Designing a minibinder against an IS256 family transposase

The target is an IS256 family transposase from Campylobacterales, or possibly one domain of it. The site combines a strand and helix near its N-terminus with helices and a loop toward its C-terminus.

Target sequence: MYGYQLSEQTISNITEAIMEKAKEWQSRPLEAIYPIIFMDATVLKIKVDRVVKNIAAYIMLGITIDGKKEILGIWIGENETSKYWLTLLNELKNRGVEDVLIFAIDGLNGFNQAIEAVYPKAEIQRCIVHQIRSSLRYVSWKDRKAVANDLKTVYCASTEEDAQTALVEFDESWGKKYPHITQSWTNNWNQLATFFKYPKSVQTLIYTTNPIESLNSSIKRRTKSKGSFPTIDSAFKMLYLATQEAQEKWNRNGVRNWSEIYPQLCIFFSEVMEKYTK

Starting binder, 66 residues: MSEKELKELLNNPRVRRRLRDVLYRYLQTGDPILEFDPSDFLSDDEAKNVKITAEQAAALFFFLIQ

Predicted structure:
């Protein structure tokens, strides 16, 4: 079986063209408002100064006012200080993002403070989807369906009070076998429970399917057996291509029930939304 | 193959996926050897009589990243 071997010059030209497209895409103008922005991380092995390091790559997804999903950018973190997060958020501002209603993100050190500084009107919600997945990660295969169903009673509860009661009942059923789940939900409760104040249709959006999860799974499959990337730039180019491939595969229908969700966001966040709904 | 015919190959999602997999492998390994055979993603009738030059193979990658 024979393949093509392209010249080093041709390969260099192709990879430079990828980088040019990726930089143009990463700096492109964005929308003035994103009702919800999700951010998730995946860990890549990248060679830096001859040492292979585990480095987080952050992918940000926004929901537009038309209910469409848009990948906003890719950031490869090596030194995630408060300045790093401020730089990231100021890039969004410079690209035209004036307002965000809800950031659905993990509890990253210094990130909440950076959001409060750059988007002070935005609400911060700890990512429910990631919390559910991490809760189930080390549950035995035979228990996973039952644990997942019982955990659902917590985040699908009608009120925060009912959710706290459901968490106690969850601990009674599973806490001896899986104590890490109750500990994690309890320790992070104030950041997890903020979504209970929103209308139910908005709550459902926050804890349902996240297309970043599908993208991260695809990236992990591509990198699992090959080890590490030779440079940060090589990893960035691969992530760019993977996001473009993922957007080709996305259903063009947008967010389910957006016609119900959007008016409720406008009412709940009327102070911010007034300038966009005239 | 003409430029138009090369671009029409990219309408096939399987072709795009295989070209991207070659790029992903290169970007991760740094190995300059790009192993692919365009006939692997053509129909048997089309593939057996179609030759793609090295220049046409390179053009497919440039069209892909447009």

All structures here are computed, and every effect on binding is judged from those models, with nothing measured. Each variant changes the binder and is compared with the parent sequence, the best design up to that point.

1. Q: What is the predicted binding consequence of A54->K? A: Enhanced binding. In binder helix 4, A54 only grazes target Y4 and L6. Lysine reaches Q5 as well, but its contacts are also faint and do not clearly explain the gain. K54 joins the parent sequence.

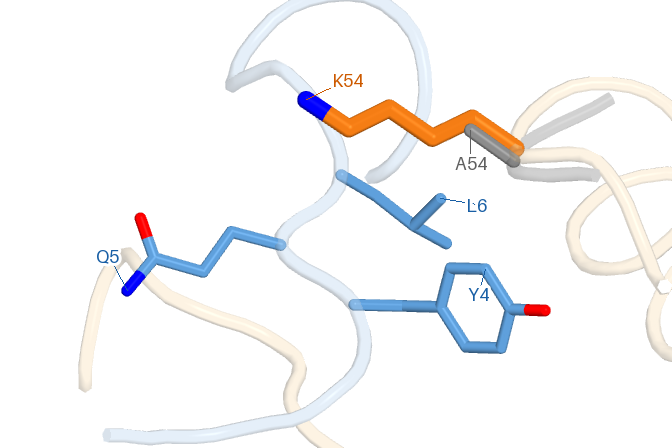
A54->K beside target Y4, Q5 and L6, with the old side chain gray, the new one orange and target residues blue. Only one of the repeated predictions is pictured each time, with dashes for its possible hydrogen bonds; the discussion ignores those that don't recur across predictions.

2. Q: Is the interaction likely to be reinforced by F36->L with Q66->E? A: No, it is likely left about as is. On the binder's strand, F36 rests against target Y4, whereas L36 makes a backbone-to-backbone hydrogen bond with it, perhaps an even trade. The binder's terminal residue skims target K21 as either glutamine or glutamate. Neither change is kept.

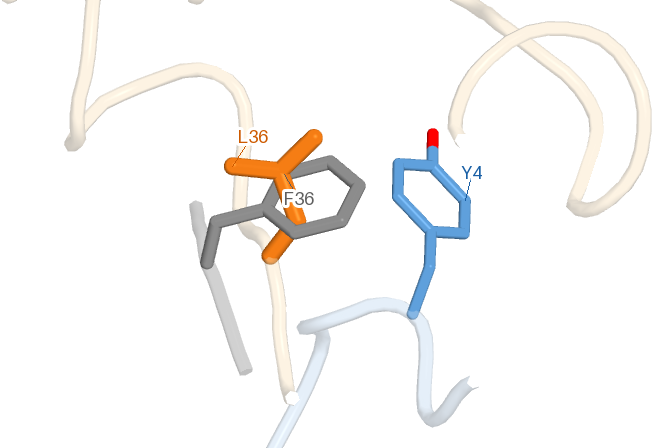
F36->L beside target Y4.

3. Q: Do I33->T, E35->T and F36->V together reduce predicted affinity? A: No, it seems to increase. Binder T33 keeps isoleucine's contact with target Q5, while T35 gives up glutamate's hydrogen bond to Q5. V36 trades the ring's contact with target Y4 for a backbone hydrogen bond, and binder Q28 gains a bond to the backbone of target R222. Threonine and valine favor strands, which may help the binder pair with the target's strand. All three changes are kept, with no individual credit.

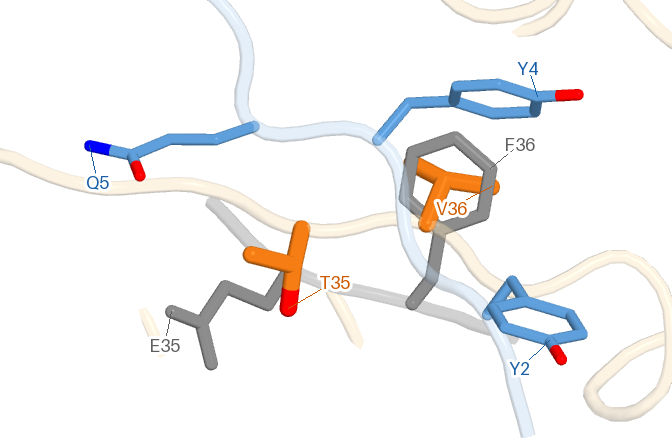
F36->V and E35->T beside target Y2, Y4 and Q5.

4. Q: Do L27->I and V36->G cost us anything in the model? A: Yes, a great deal of predicted binding is lost. In binder helix 2, L27 lies against target K237 and M238 and makes a backbone hydrogen bond to S234, while V36 pairs with target Y4. The variant cannot be placed reliably, so its contacts are unknown. Isoleucine's branching may fit the helix poorly, or glycine may loosen the strand. Both are discarded.

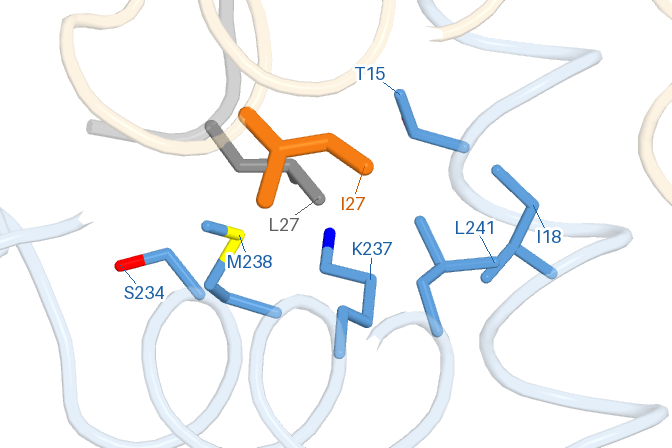
L27->I among target T15, I18, S234, K237, M238 and L241.

5. Q: T35->L, P38->I and F62->Y: good idea or bad idea for binding? A: Bad idea; predicted binding drops sharply, and no trustworthy complex emerges. In the parent sequence, T35 lightly meets target Y4 and Q5, P38 leans on Y4, and F62 sits against target N13, I14 and A17. Losing proline's rigidity or adding a hydroxyl at a largely nonpolar patch could hurt, but the changes cannot be separated. None is kept.

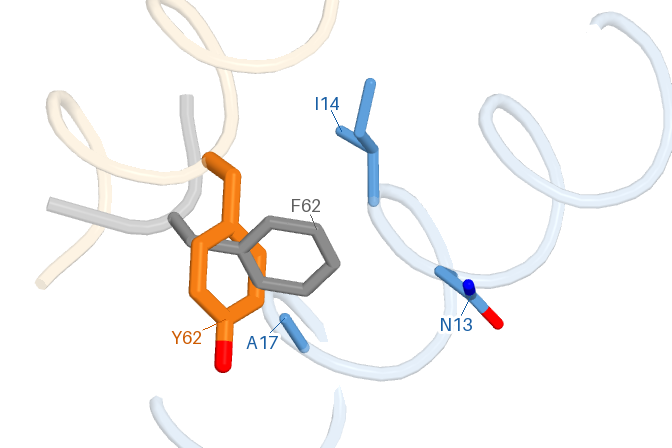
F62->Y beside target N13, I14 and A17.

6. Q: Does binding get worse or better with A58->K? A: Worse, the model suggests. In binder helix 4, A58 lies just within reach of target L6, T10 and I14. Lysine presses against T10, and binder P38 loses contact with target Y4. A long side chain here may nudge the partners out of alignment. Alanine stays.

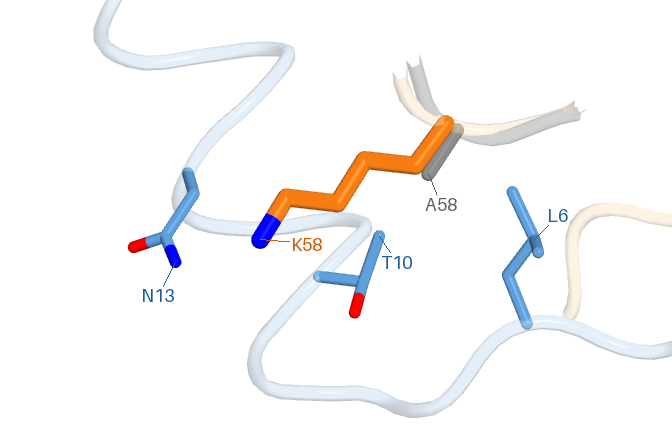
A58->K beside target L6, T10 and N13.

7. Q: What does R20->Y do to predicted binding? A: It leaves it essentially unaltered. In binder helix 2, R20 contacts target E245 and forms a salt bridge with E248. Tyrosine lies across L241, E245 and E248 and hydrogen-bonds to E248, while binder Q28 loses its bond to target R222. The broader contact may offset the lost charge pairing. The parent sequence keeps arginine.

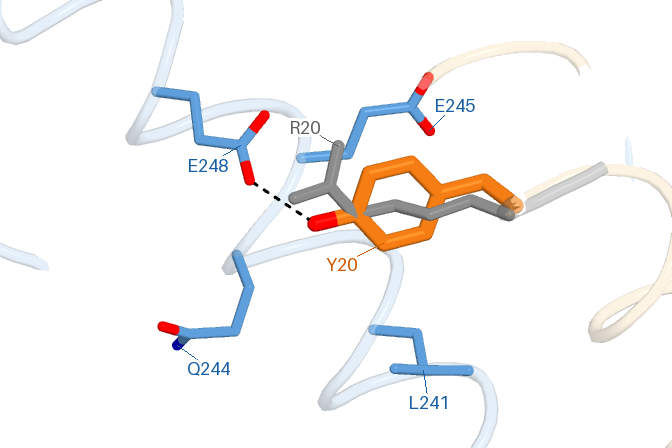
R20->Y beside target L241, Q244, E245 and E248.

8. Q: Are R20->Y, K54->A and Q66->E likely to reinforce the interaction? A: No, it likely stays much the same. Binder Y20 again replaces the salt bridge to target E248 with a hydrogen bond. K54 now rests on target L6, which alanine only brushes, and E66 drifts from target K21. Binder I52 gains contact with target Y4, but binder Y24 and Q28 lose bonds to the target backbone. Undoing the earlier lysine change carries no clear cost in this combination, so its benefit may depend on context. Nothing is carried forward.

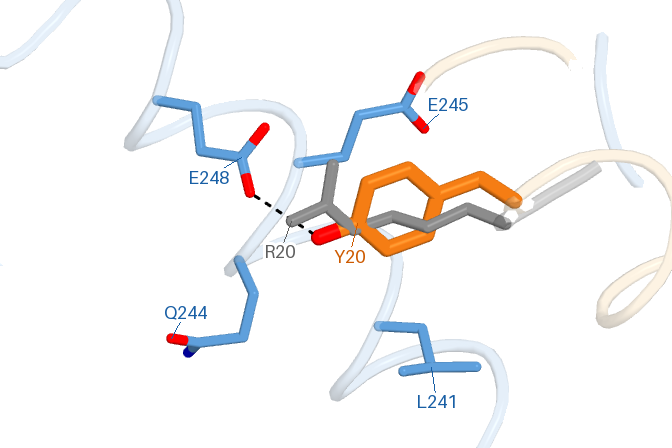
R20->Y, one change in this variant, near target L241, E245 and E248.

9. Q: Does L27->P reduce the binder's predicted affinity? A: Yes, it seems to fall steeply, with no dependable binding arrangement found. Proline lacks a backbone NH and tends to kink helices, so it may distort binder helix 2 while removing leucine's fit against target K237 and M238. Together with variant 4, this suggests that leucine's shape and helix preference matter here. L27 stays.

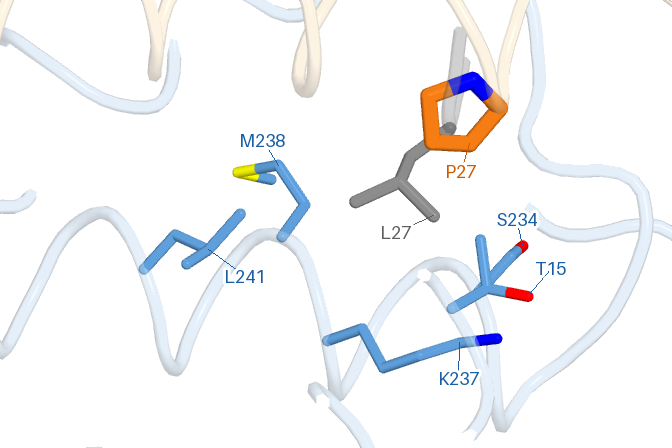
L27->P among target T15, S234, K237, M238 and L241.

10. Q: Is there a cost in binding from Y26->H with D37->A? A: No, the model shows a gain. In binder helix 2, Y26 covers target I11 and T15, and the smaller histidine retains only I11. Loop residue D37 meets target Y2 and G3, whereas alanine merely skims G3. Binder T33 gains a hydrogen bond to target Q5 and contact with S7, while binder Y24 loses a bond to the backbone of target L241. Smaller side chains may let the strand region settle, though neither change is isolated. Both enter the parent sequence.

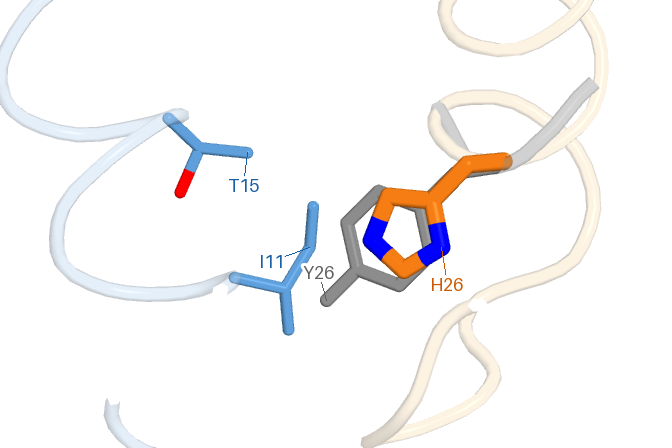
Y26->H beside target I11 and T15.

11. Q: How about A58->M, good idea or bad? A: Bad idea; modelled binding drops. Binder A58 now nestles against target L6, and methionine exchanges that contact for T10. Since both charged lysine and nonpolar methionine do worse, size is the likelier problem. The change is dropped.

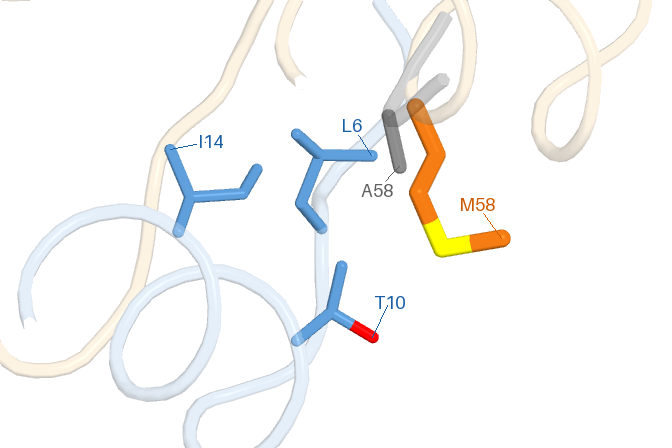
A58->M beside target L6, T10 and I14.

12. Q: Can you tell me whether binding gets worse or better with Q66->E alone? A: Most likely neither. Glutamate could in principle pair with target K21, but like glutamine it makes only glancing contact. The binder's terminus may be too mobile to benefit. Q66 remains.

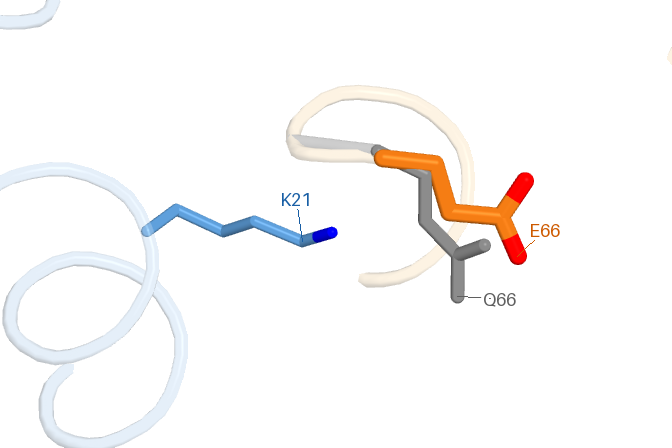
Q66->E near target K21.

13. Q: What is the expected consequence of R20->M, V36->L and A58->L? A: Reduced binding. Binder M20 touches target L241 and E245 but cannot form the salt bridge to E248. L36 keeps the backbone bond to target Y4 but loses valine's contact with L6, and L58 shifts from L6 to T10 and I14. Binder I65 gains target K21, while binder L23 and L27 lose target L241 and S234, respectively. Crowding at position 58 would fit earlier results, but any of the changes could contribute. None is kept.

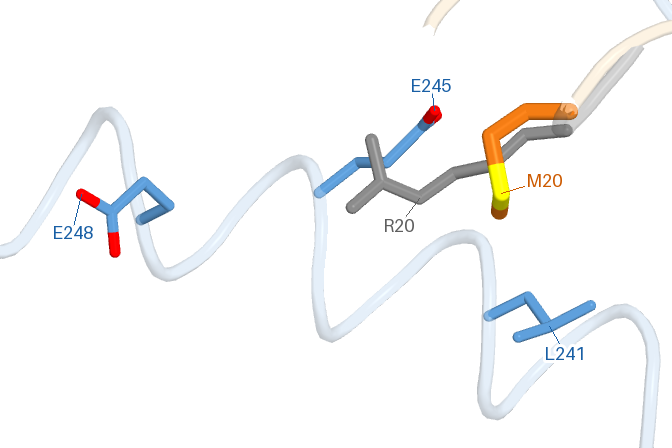
R20->M beside target L241, E245 and E248.

14. Q: Is the interaction likely to be reinforced by P32->K with L60->F? A: No, it is likely undermined. Binder loop position 32 contacts target E8 as either proline or lysine. Position 60, in helix 4, makes no lasting contact with the target in either form, yet binder K54 loses its hold on target Y4. The bulkier phenylalanine might disturb the binder's own fold, but the contacts leave the cause open. Both are discarded.

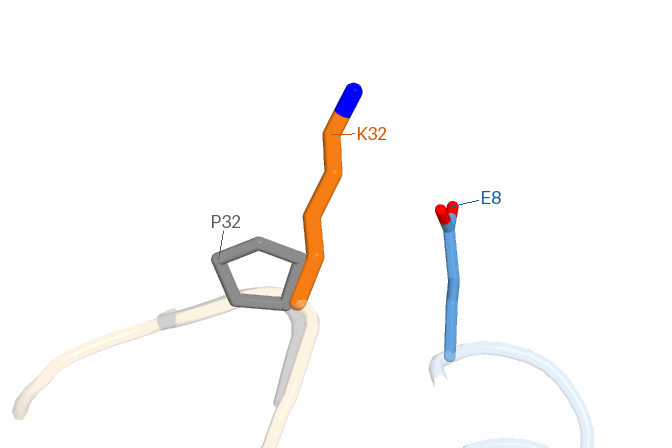
P32->K beside target E8.

15. Q: Does P32->K with A57->V reduce predicted affinity? A: No, it seems to increase. Binder K32 again lies against target E8, a suitable charge match, although no salt bridge appears. In helix 4, valine turns alanine's faint contact with target Y4 into a firm one, while binder T33 loses its hydrogen bond to target Q5. Filling space beside the Y4 ring is a plausible benefit, but valine is not tested alone. Both changes are carried forward.

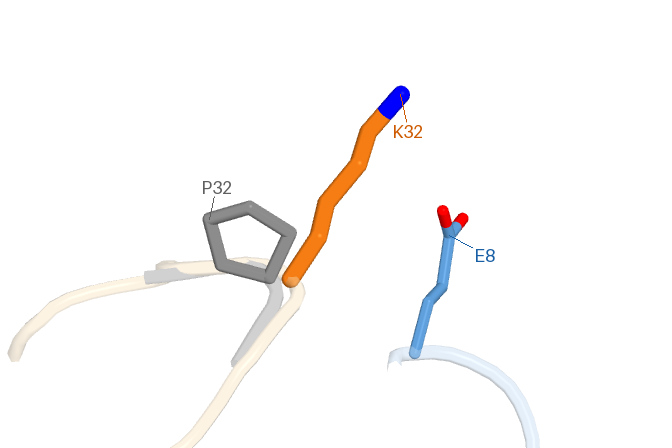
P32->K, one change in this variant, next to target E8.

16. Q: Does D31->E cost us anything in binding? A: No, predicted binding holds about level. Neither acidic side chain consistently reaches the target from this binder loop. Binder T33 regains its hydrogen bond to target Q5 without a clear benefit. D31 stays.

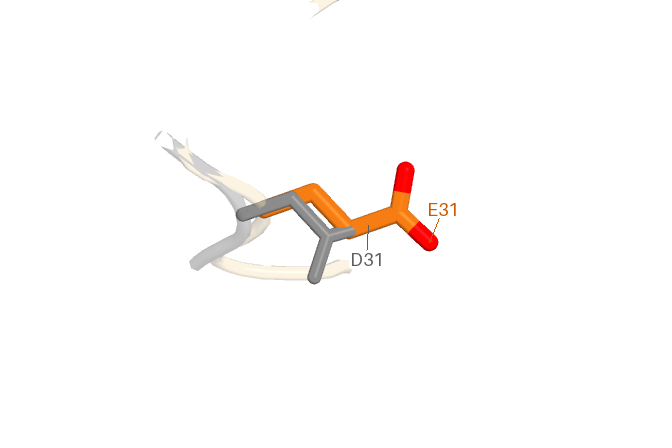
D31->E, with no target residue close enough to be drawn.

The best design overall is variant 15, which carries Y26->H, P32->K, I33->T, E35->T, F36->V, D37->A, A54->K and A57->V. It is predicted to bind far better than the starting binder, and its interface is modelled with confidence.

Final sequence: MSEKELKELLNNPRVRRRLRDVLYRHLQTGDKTLTVAPSDFLSDDEAKNVKITKEQVAALFFFLIQ

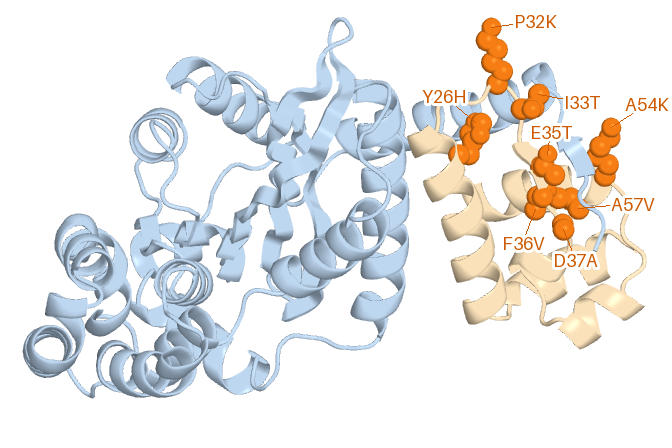
The whole final complex, with the target pale blue, the binder pale orange and side chains that differ from the start as orange spheres.

The predictions favor a binder that grips both parts of the site. At the target's N-terminal end, binder L34 and V36 pair backbone to backbone with target L6 and Y4, and strand-friendly residues seem suitable there. Binder P38, K54 and V57 surround target Y4, while the nonpolar F61, F62 and I65 cover the helix around target I14, A17 and I18.

On the other side, the models favor an intact helix 2, with leucines at binder positions 23 and 27 against target L241 and M238. Binder Y24 offers a ring and a hydrogen bond to target E245, and binder Q28 bonds to the backbone of target R222. Binder R16 and R20 pair with target E248, and binder D21 with target R222, although tyrosine serves about as well at position 20.

The predictions argue against proline at binder position 27 and larger side chains at 58. Glycine at 36, isoleucine at 27 or 38, leucine at 35, tyrosine at 62 and phenylalanine at 60 warrant caution, though each appears only alongside other changes. Glutamate at 31 or 66 offers no clear predicted gain.